# Design review: a nanobody against a Bacillaceae phage protein

Target, a phage protein from Bacillaceae: MMARIKIDLEQPYDEFEIGGKVYKVYYDDDSLRKYEKQCHKFADEAEAKPEKEISQMSEEEKKKLEEKQRGLLKETIETFFGENTYEEIYEAAGRSLVNMTKVVMALSEWLDSKMNVAQQKRREHYTKRNKKKR

Starting nanobody, numbered sequentially along the chain: DVQLVESGGGVVQPGGSLRLSCVASGYDFGFIYMGWYRQAPGKEREKVAHIFLKSRIKYADSAKGRFTISRDESKNTVYLQMNSLRPEDTAAYYCRAATLLGLDNYWGQGTLVTVSS

Here is the predicted structure of the unmutated complex.
Amino acid sequence: MMARIKIDLEQPYDEFEIGGKVYKVYYDDDSLRKYEKQCHKFADEAEAKPEKEISQMSEEEKKKLEEKQRGLLKETIETFFGENTYEEIYEAAGRSLVNMTKVVMALSEWLDSKMNVAQQKRREHYTKRNKKKR
Amino acid sequence: DVQLVESGGGVVQPGGSLRLSCVASGYDFGFIYMGWYRQAPGKEREKVAHIFLKSRIKYADSAKGRFTISRDESKNTVYLQMNSLRPEDTAAYYCRAATLLGLDNYWGQGTLVTVSS
């Protein structure tokens, strides 16, 4: 007699609700690597520019920087939410880059939690060291 | 209007420690970038450390291993813990915050750190 063992597996995604619409954000291994790569790119671009004062830029330089930053934001949003999602999310945010910052911060916090869970499981195998007792 | 107010500067002996704070007000949303810069007399302003997004931290080589940046989003505050201070750390320290990767930048008025031998 052969036994059948059922293993129930749920698909690895969470749902974000933005402007009344629900977006699935997957956290399978490949997706997590893709998100991390995009966040590194985002950070590298920010590091390249923060020291230069905007008051020292020509109007053309300011426009080019803004276009670059908007393009990076679009790429980042669509890396998480899928192709062709940026414009509708931006409209739902009232076309406010301040509100889009909230979206990006929420994604960053969500990604940190997914990466931290993986780190937590690895530490459970190797006995978590109590740094506070030192 | 957005305001950044630094505090925690002072005079300390070499080897000592100071903790700088920068409180942001007049803005209800978090910044994606917060950082510390410093300027010694007669020198250009230089980056010391920053936090980008939630967890992307970078230190200047002169700060690595001695300084620790952190933020408390609930208080709109960024901190710089400075340990093992040296006379060459003497400078005015400035807080910087940015909303869209450097498009809207805000600076504090500075807090003076003097490390006297």
């Amino acid at each position: 007699m052969m036994a059948r063992i059922k293993i129930d597996l749920e698909q690895p995604y969470d749902e974000f609700e933005i402007g009344g619409k629900v977006y699935k954000v997957y956290y399978d291994d490949d997706s997590l690597r893709k998100y991390e790569k995009q966040c590194h790119k985002f950070a590298d671009e920010a590091e390249a520019k923060p020291e230069k004062e905007i008051s020292q830029m020509s109007e053309e330089e300011k426009k080019k920087l803004e276009e670059k930053q908007r393009g990076l934001l679009k790429e980042t949003i669509e890396t998480f939410f899928g192709e062709n999602t940026y414009e509708e999310i931006y409209e739902a945010a009232g076309r406010s880059l301040v509100n889009m910052t909230k979206v990006v911060m929420a994604l960053s916090e969500w990604l940190d939690s997914k990466m931290n869970v993986a780190q937590q499981k690895r530490r459970e195998h190797y006995t978590k060291r109590n740094k506070k007792k030192r | 209007d957005v305001q950044l107010v630094e505090s925690g500067g002072g005079v300390v002996q070499p080897g000592g420690s100071l903790r700088l704070s920068c409180v942001a007000s007049g803005y209800d949303f978090g910044f994606i970038y917060m950082g510390w810069y410093r300027q010694a007399p007669g020198k250009e302003r230089e980056k010391v450390a920053h936090i980008f997004l939630k967890s992307r931290i970078k230190y200047a080589d002169s700060a690595k291993g001695r300084f620790t940046i952190s933020r408390d989003e609930s208080k709109n505050t960024v901190y710089l813990q400075m340990n093992s201070l040296r006379p060459e750390d003497t400078a005015a320290y400035y807080c910087r915050a940015a909303t869209l990767l450097g498009l809207d930048n805000y600076w504090g008025q500075g807090t003076l750190v003097t490390v006297s031998s």

All structures and binding outcomes here are computed predictions, not measurements.

## Candidate 1

The CDR2 pair p.Leu53Met + p.Lys54Tyr is expected to leave affinity about level, so the starting design remains the current lead. The pose shifts, and residue 53 moves from target Val104 and Ser108 to Phe42 and Ala43. Tyrosine cannot keep the lysine's salt bridge to target Glu109, and binder Arg56 loses its bridge to target Glu36. A new one between binder Asp28 and target Lys102 may compensate.

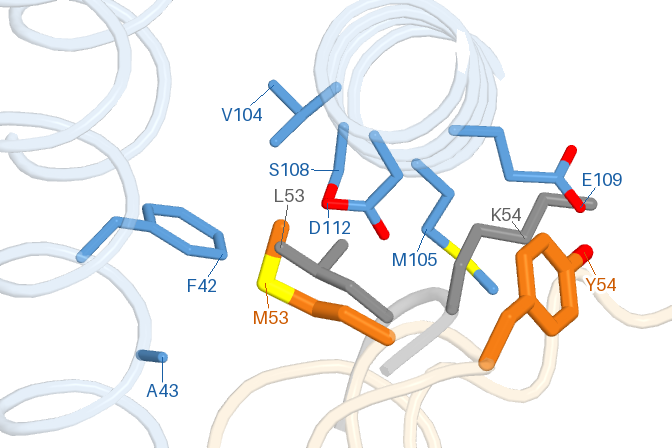
The p.Leu53Met + p.Lys54Tyr site, with old side chains gray, new ones orange, and target residues including Phe42, Met105 and Glu109 blue. These views use one predicted model apiece and draw its polar contacts as dashes; the text follows the consensus of the predictions, so the two can differ.

## Candidate 2

In CDR2, p.Phe52Asp is predicted to diminish binding and is dropped. Phenylalanine lies against target Phe42, Ala43 and Ala46, whereas aspartate reaches only Ala43 in a shifted pose. Placing a carboxylate against this nonpolar patch probably costs hydration with little in return.

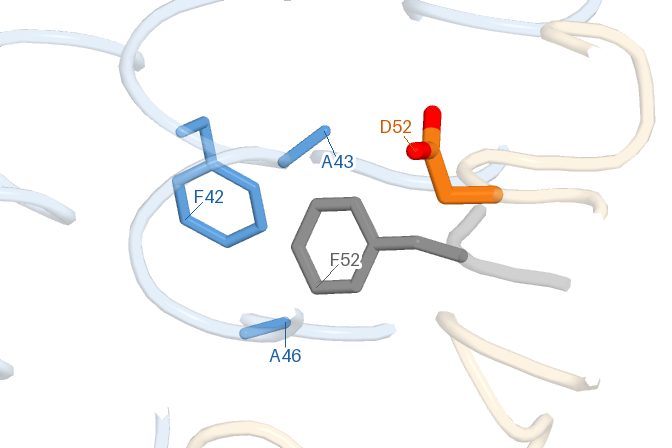
Mutation p.Phe52Asp beside target Phe42, Ala43 and Ala46.

## Candidate 3

With p.Leu103Arg in CDR3, predicted binding hardly changes, and the current lead stands. Leucine's packing against target Leu65 and Glu66 gives way to a positive charge near target Lys62. Gains elsewhere may offset the repulsion, including binder Tyr33 settling against target Ala46 and Glu47.

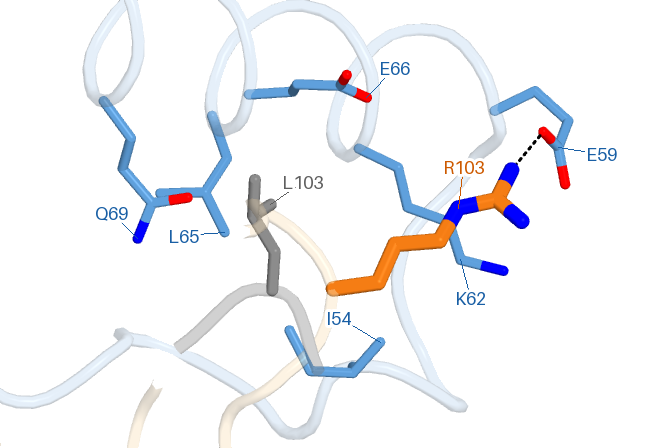
Target Lys62, Leu65 and Glu66 around p.Leu103Arg.

## Candidate 4

The CDR2 mutation p.Phe52Val is expected to enhance affinity and enters the current lead. Valine keeps target Ala43 but gives up Phe42 and Ala46. Meanwhile, binder Ile32 meets target Phe42, and binder Lys58 forms a salt bridge with target Asp44. Aspartate makes the same direct contact as valine, which suggests that a smaller side chain helps here provided it stays nonpolar.

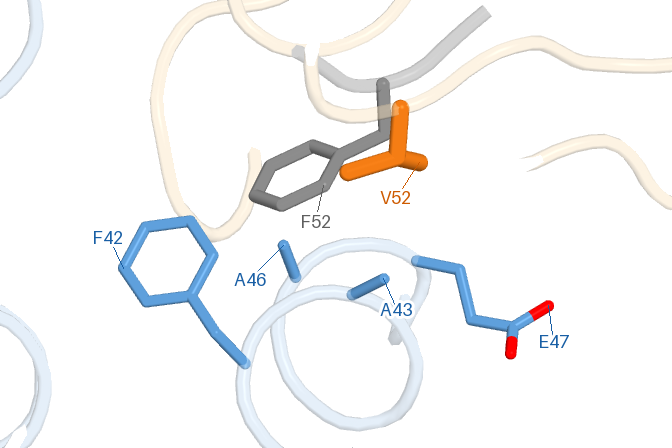
Mutation p.Phe52Val with target Phe42, Ala43, Ala46 and Glu47.

## Candidate 5

Also in CDR2, p.Leu53Ala is predicted to diminish binding, so leucine stays. It rests on target Phe42, Met105 and Ser108, with a hydrogen bond from its backbone to Ser108. Alanine merely grazes Ser108, probably leaving a hydrophobic space unfilled.

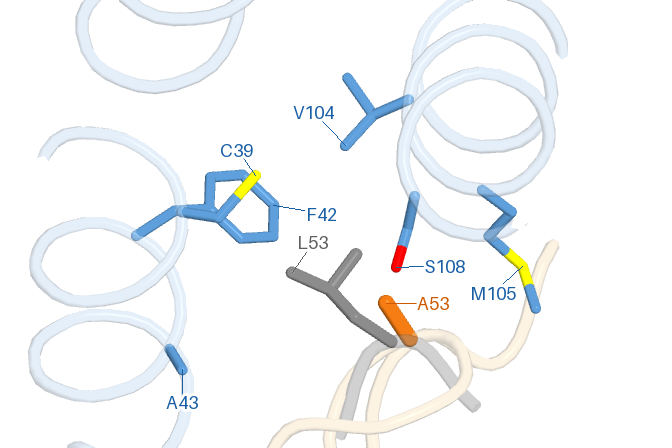
The p.Leu53Ala site among target Phe42, Met105 and Ser108.

## Candidate 6

Little change in affinity is expected from p.His50Asn in CDR2, which is not kept. Asparagine preserves histidine's packing against target Glu47 but not its hydrogen bond, suggesting that this bond contributes little.

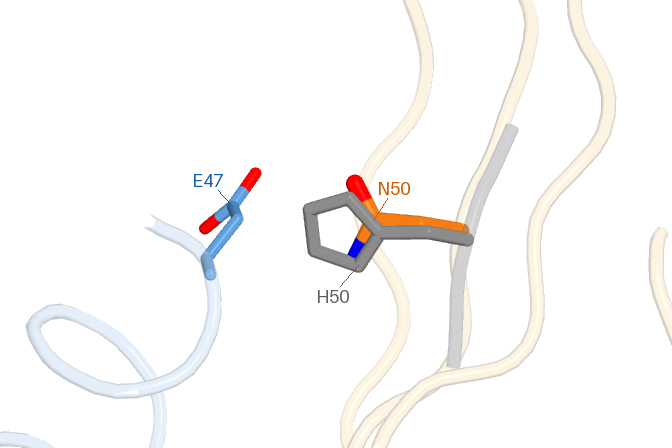
Mutation p.His50Asn next to target Glu47.

## Candidate 7

The CDR3 mutation p.Arg96Lys leaves predicted binding much as it is and is set aside. In the current lead, arginine only brushes target Lys49, and lysine finds no stable partner, so there appears to be little to lose.

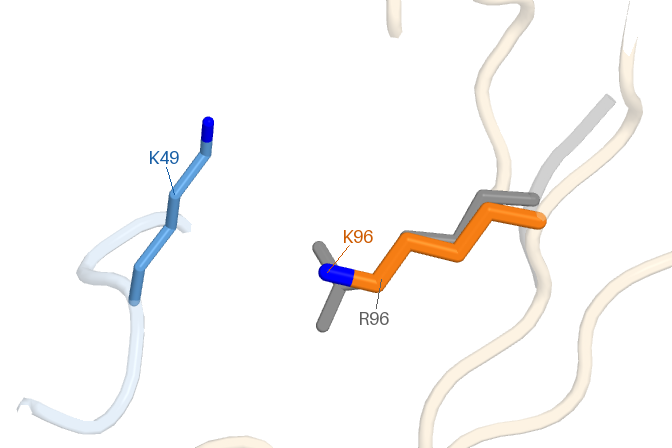
Mutation p.Arg96Lys near target Lys49.

## Candidate 8

Affinity is expected to hold steady with p.Ser55Thr in CDR2, and serine is retained. Serine hydrogen-bonds to target Asp112, while threonine leans on Asp112 and bonds to target Ser108 instead. The hydroxyl's change of partner looks like an even trade.

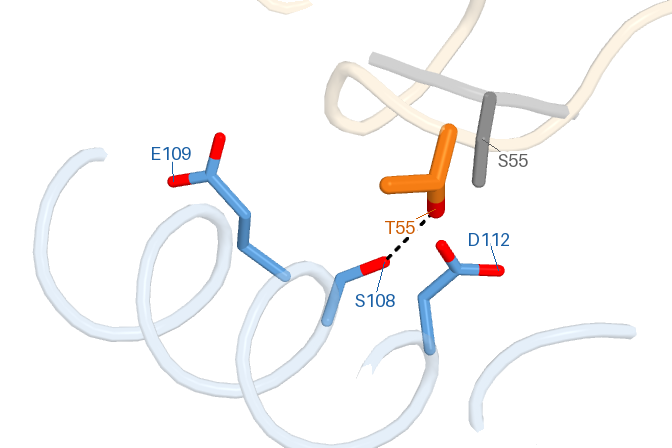
Target Ser108, Glu109 and Asp112 around p.Ser55Thr.

## Candidate 9

Together, p.Phe31Trp + p.Ser55Gln, in CDR1 and CDR2, are predicted to have little effect on binding, and neither is carried forward. Either ring at position 31 only skims target Met105. Glutamine replaces serine's hydrogen bond to target Asp112 with packing, so that bond seems dispensable.

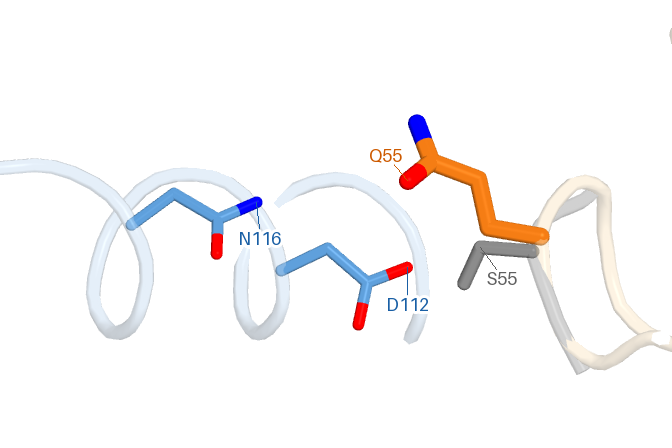
Mutation p.Ser55Gln with target Asp112 and Asn116.

## Candidate 10

In CDR3, p.Leu101Phe is predicted to boost binding, making this candidate the current lead. Phenylalanine keeps leucine's contacts with target Leu65, Lys68 and Gln69 and extends to Glu45 and Leu72. The broader ring probably fills this helical surface better, covering leucines and the carbon stems of polar side chains. Binder His50 loses its hydrogen bond to target Glu47 without cancelling the gain.

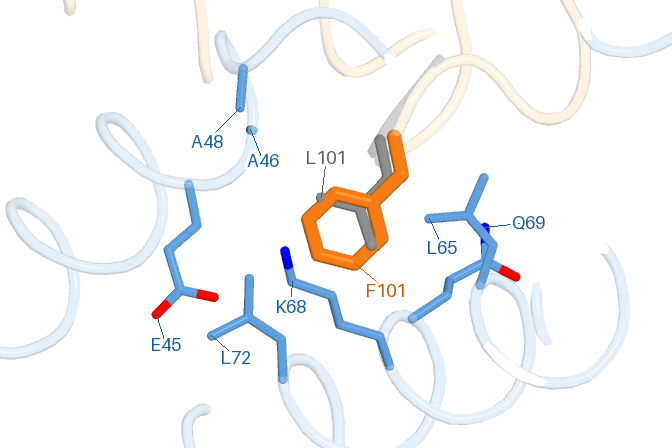
The p.Leu101Phe site among target Glu45, Leu65, Lys68, Gln69 and Leu72.

## Candidate 11

The CDR3 mutation p.Leu103Val is expected to be roughly neutral for affinity and is not adopted. Valine holds target Leu65 but falls short of Glu66 and Gln69. Binder Leu100 leaves target Leu72 yet gains a backbone hydrogen bond to target Gln69, which may balance the losses.

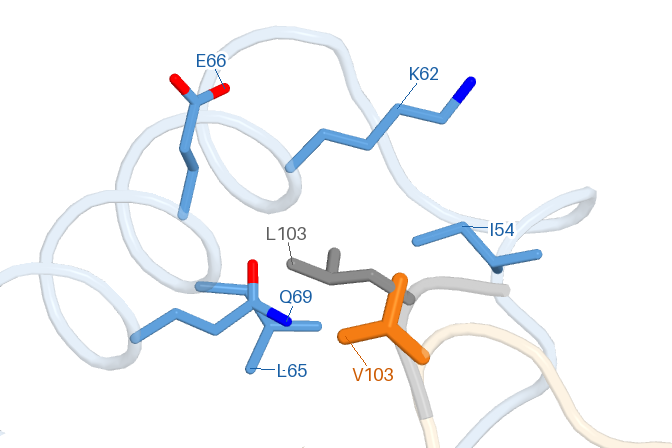
Mutation p.Leu103Val beside target Leu65, Glu66 and Gln69.

## Candidate 12

With p.Leu100Ile in CDR3, binding is predicted to stay similar, so the current lead is unchanged. Isoleucine retains target Phe42, Ala46, Gln69 and Leu73, missing only Leu72. Equal size and hydrophobicity plausibly make the different branching tolerable.

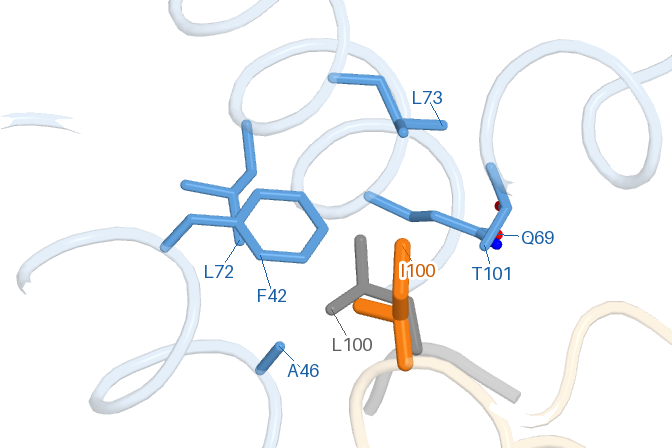
Target Phe42, Ala46, Gln69, Leu72 and Leu73 around p.Leu100Ile.

## Candidate 13

No appreciable change in affinity is expected from p.Lys54Val in CDR2, and lysine remains. Valine gives up the salt bridge to target Glu109 and the contact with Met105, lying against Ser108 and Glu109 instead. As in candidate 1, this charge pair appears replaceable.

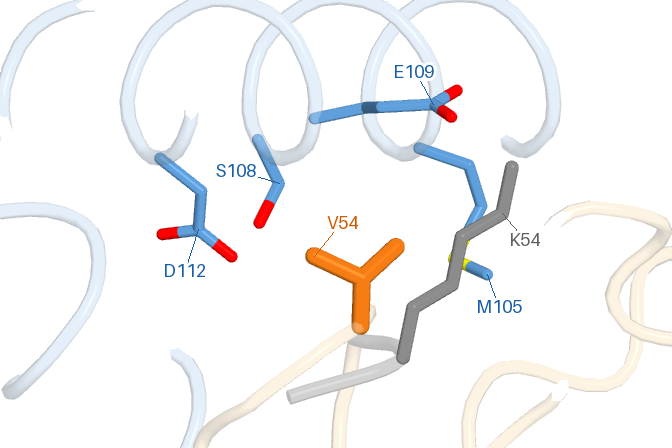
Mutation p.Lys54Val with target Met105, Ser108 and Glu109.

## Candidate 14

The combination p.Ile32Val + p.Asn105Asp, in CDR1 and CDR3, is expected to enhance affinity, and both mutations join the current lead. Binder Val32 keeps target Phe42 and Met105 while releasing Thr101. Binder Asn105 has no lasting contact, whereas aspartate lightly touches target Lys49. Nearby, binder Val52 gains target Phe42 and Ala46, and binder Tyr33 gains target Lys49. Closer seating or charge attraction could be responsible, but neither mutation is tested alone.

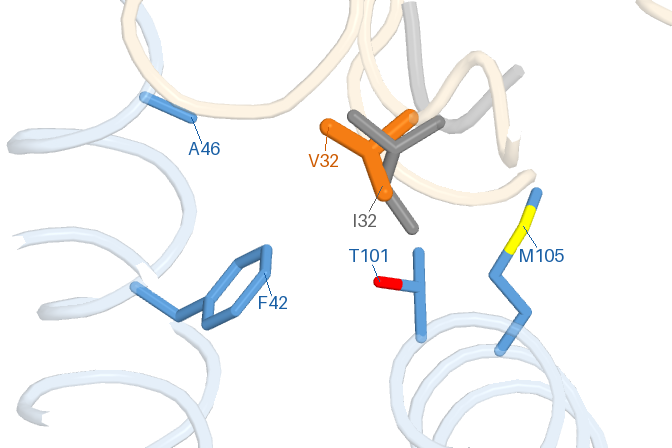
The p.Ile32Val site near target Phe42, Thr101 and Met105.

## Candidate 15

The CDR3 reversion p.Phe101Leu is predicted to diminish binding sharply and is rejected. Leucine keeps the ring's partners except target Leu72. Farther away, binder Val52 loses target Phe42, and binder Arg56 swings from target Glu36 and Cys39 to Asp44 and Glu47. The ring may therefore help position the wider interface as well as fill its own site.

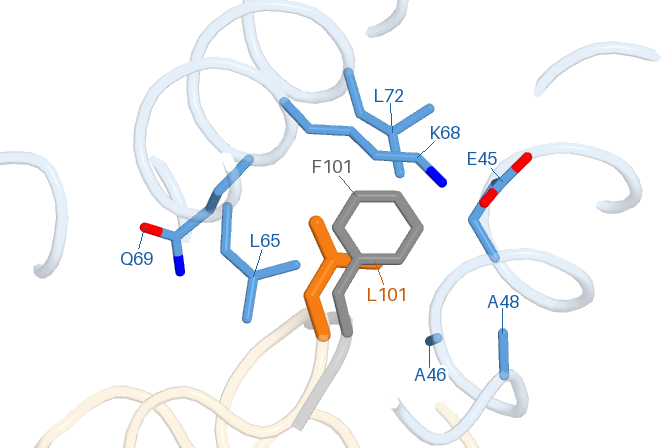
Mutation p.Phe101Leu among target Glu45, Leu65, Lys68 and Leu72.

## Candidate 16

In CDR3, p.Leu100His + p.Phe101Gln is expected to reduce affinity greatly, so the current lead stands. Leucine's packing against target Phe42, Ala46, Gln69, Leu72 and Leu73 disappears, leaving histidine faintly touching target Leu97 and Thr101. Glutamine replaces the ring's packing with just a backbone hydrogen bond to target Gln69. Polar side chains probably suit this largely hydrophobic surface poorly, though the effects of the two mutations cannot be separated.

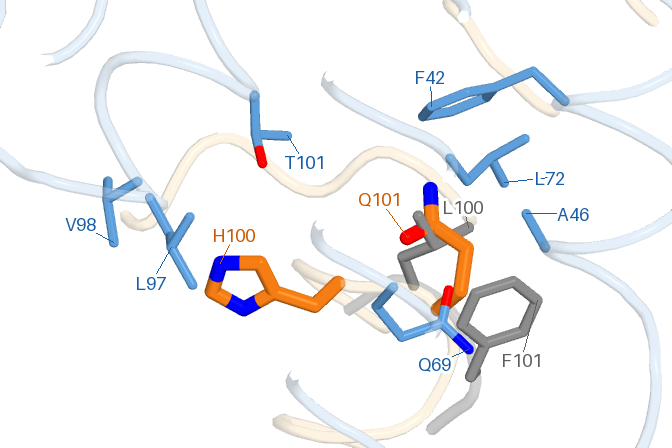
Target Phe42, Gln69, Leu72, Leu97 and Thr101 around p.Leu100His + p.Phe101Gln.

## Candidate 17

The CDR3 mutation p.Leu103Thr is predicted to diminish binding and is discarded. Leucine spans target Lys62, Leu65, Glu66 and Gln69, while threonine touches Leu65 and hydrogen-bonds to Gln69. Binder Tyr33 and Val52 also lose the contacts gained in candidate 14. Because arginine and valine are tolerated here in earlier leads, local contacts do not fully explain the result; the surrounding sequence may matter.

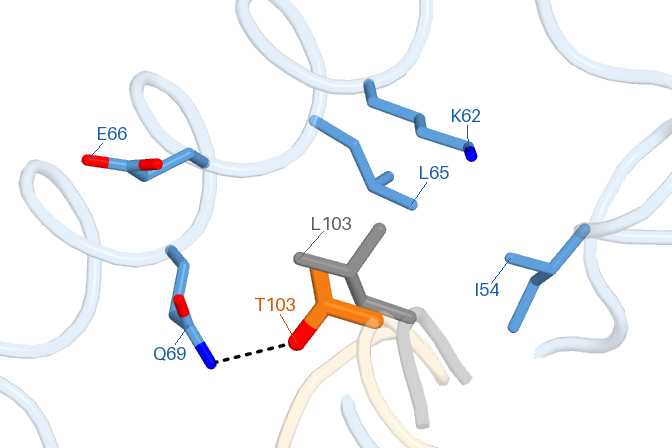
Mutation p.Leu103Thr beside target Lys62, Leu65, Glu66 and Gln69.

## The resulting design

Candidate 14 is the best overall, carrying p.Ile32Val + p.Phe52Val + p.Leu101Phe + p.Asn105Asp. It is predicted to bind far better than the starting nanobody, and its interface is modelled with confidence.

Final sequence: DVQLVESGGGVVQPGGSLRLSCVASGYDFGFVYMGWYRQAPGKEREKVAHIVLKSRIKYADSAKGRFTISRDESKNTVYLQMNSLRPEDTAAYYCRAATLFGLDDYWGQGTLVTVSS

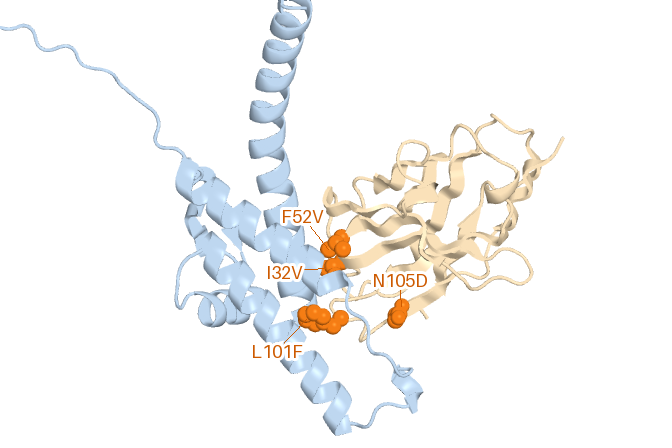
The whole final complex, with the target pale blue, the binder pale orange and side chains that differ from the start as orange spheres.

## What this target wants from a binder

The predictions favor hydrophobic anchors in CDR3 and CDR2. In CDR3, a leucine or isoleucine at position 100 covers target Phe42, Ala46 and Leu73, and phenylalanine at 101 reaches target Leu72. Leucine is the safest choice at 103. In CDR2, a compact nonpolar valine at 52 and a full-length leucine at 53 gather around target Phe42, joined by Val32 from CDR1. Binder Val32 and Asp105 are supported only as a pair.

Around this core, binder Lys54, Arg56, Lys58 and framework Lys75 form salt bridges with the target's acidic Glu36, Asp44, Glu47, Glu109 and Asp112. The substitutions tried at binder positions 31, 50, 54, 55 and 96 barely alter predicted affinity, so these sites appear to offer latitude.

The predictions argue against aspartate at binder position 52, trimming 53 to alanine, returning 101 to leucine, making 100 and 101 polar together, or placing threonine at 103.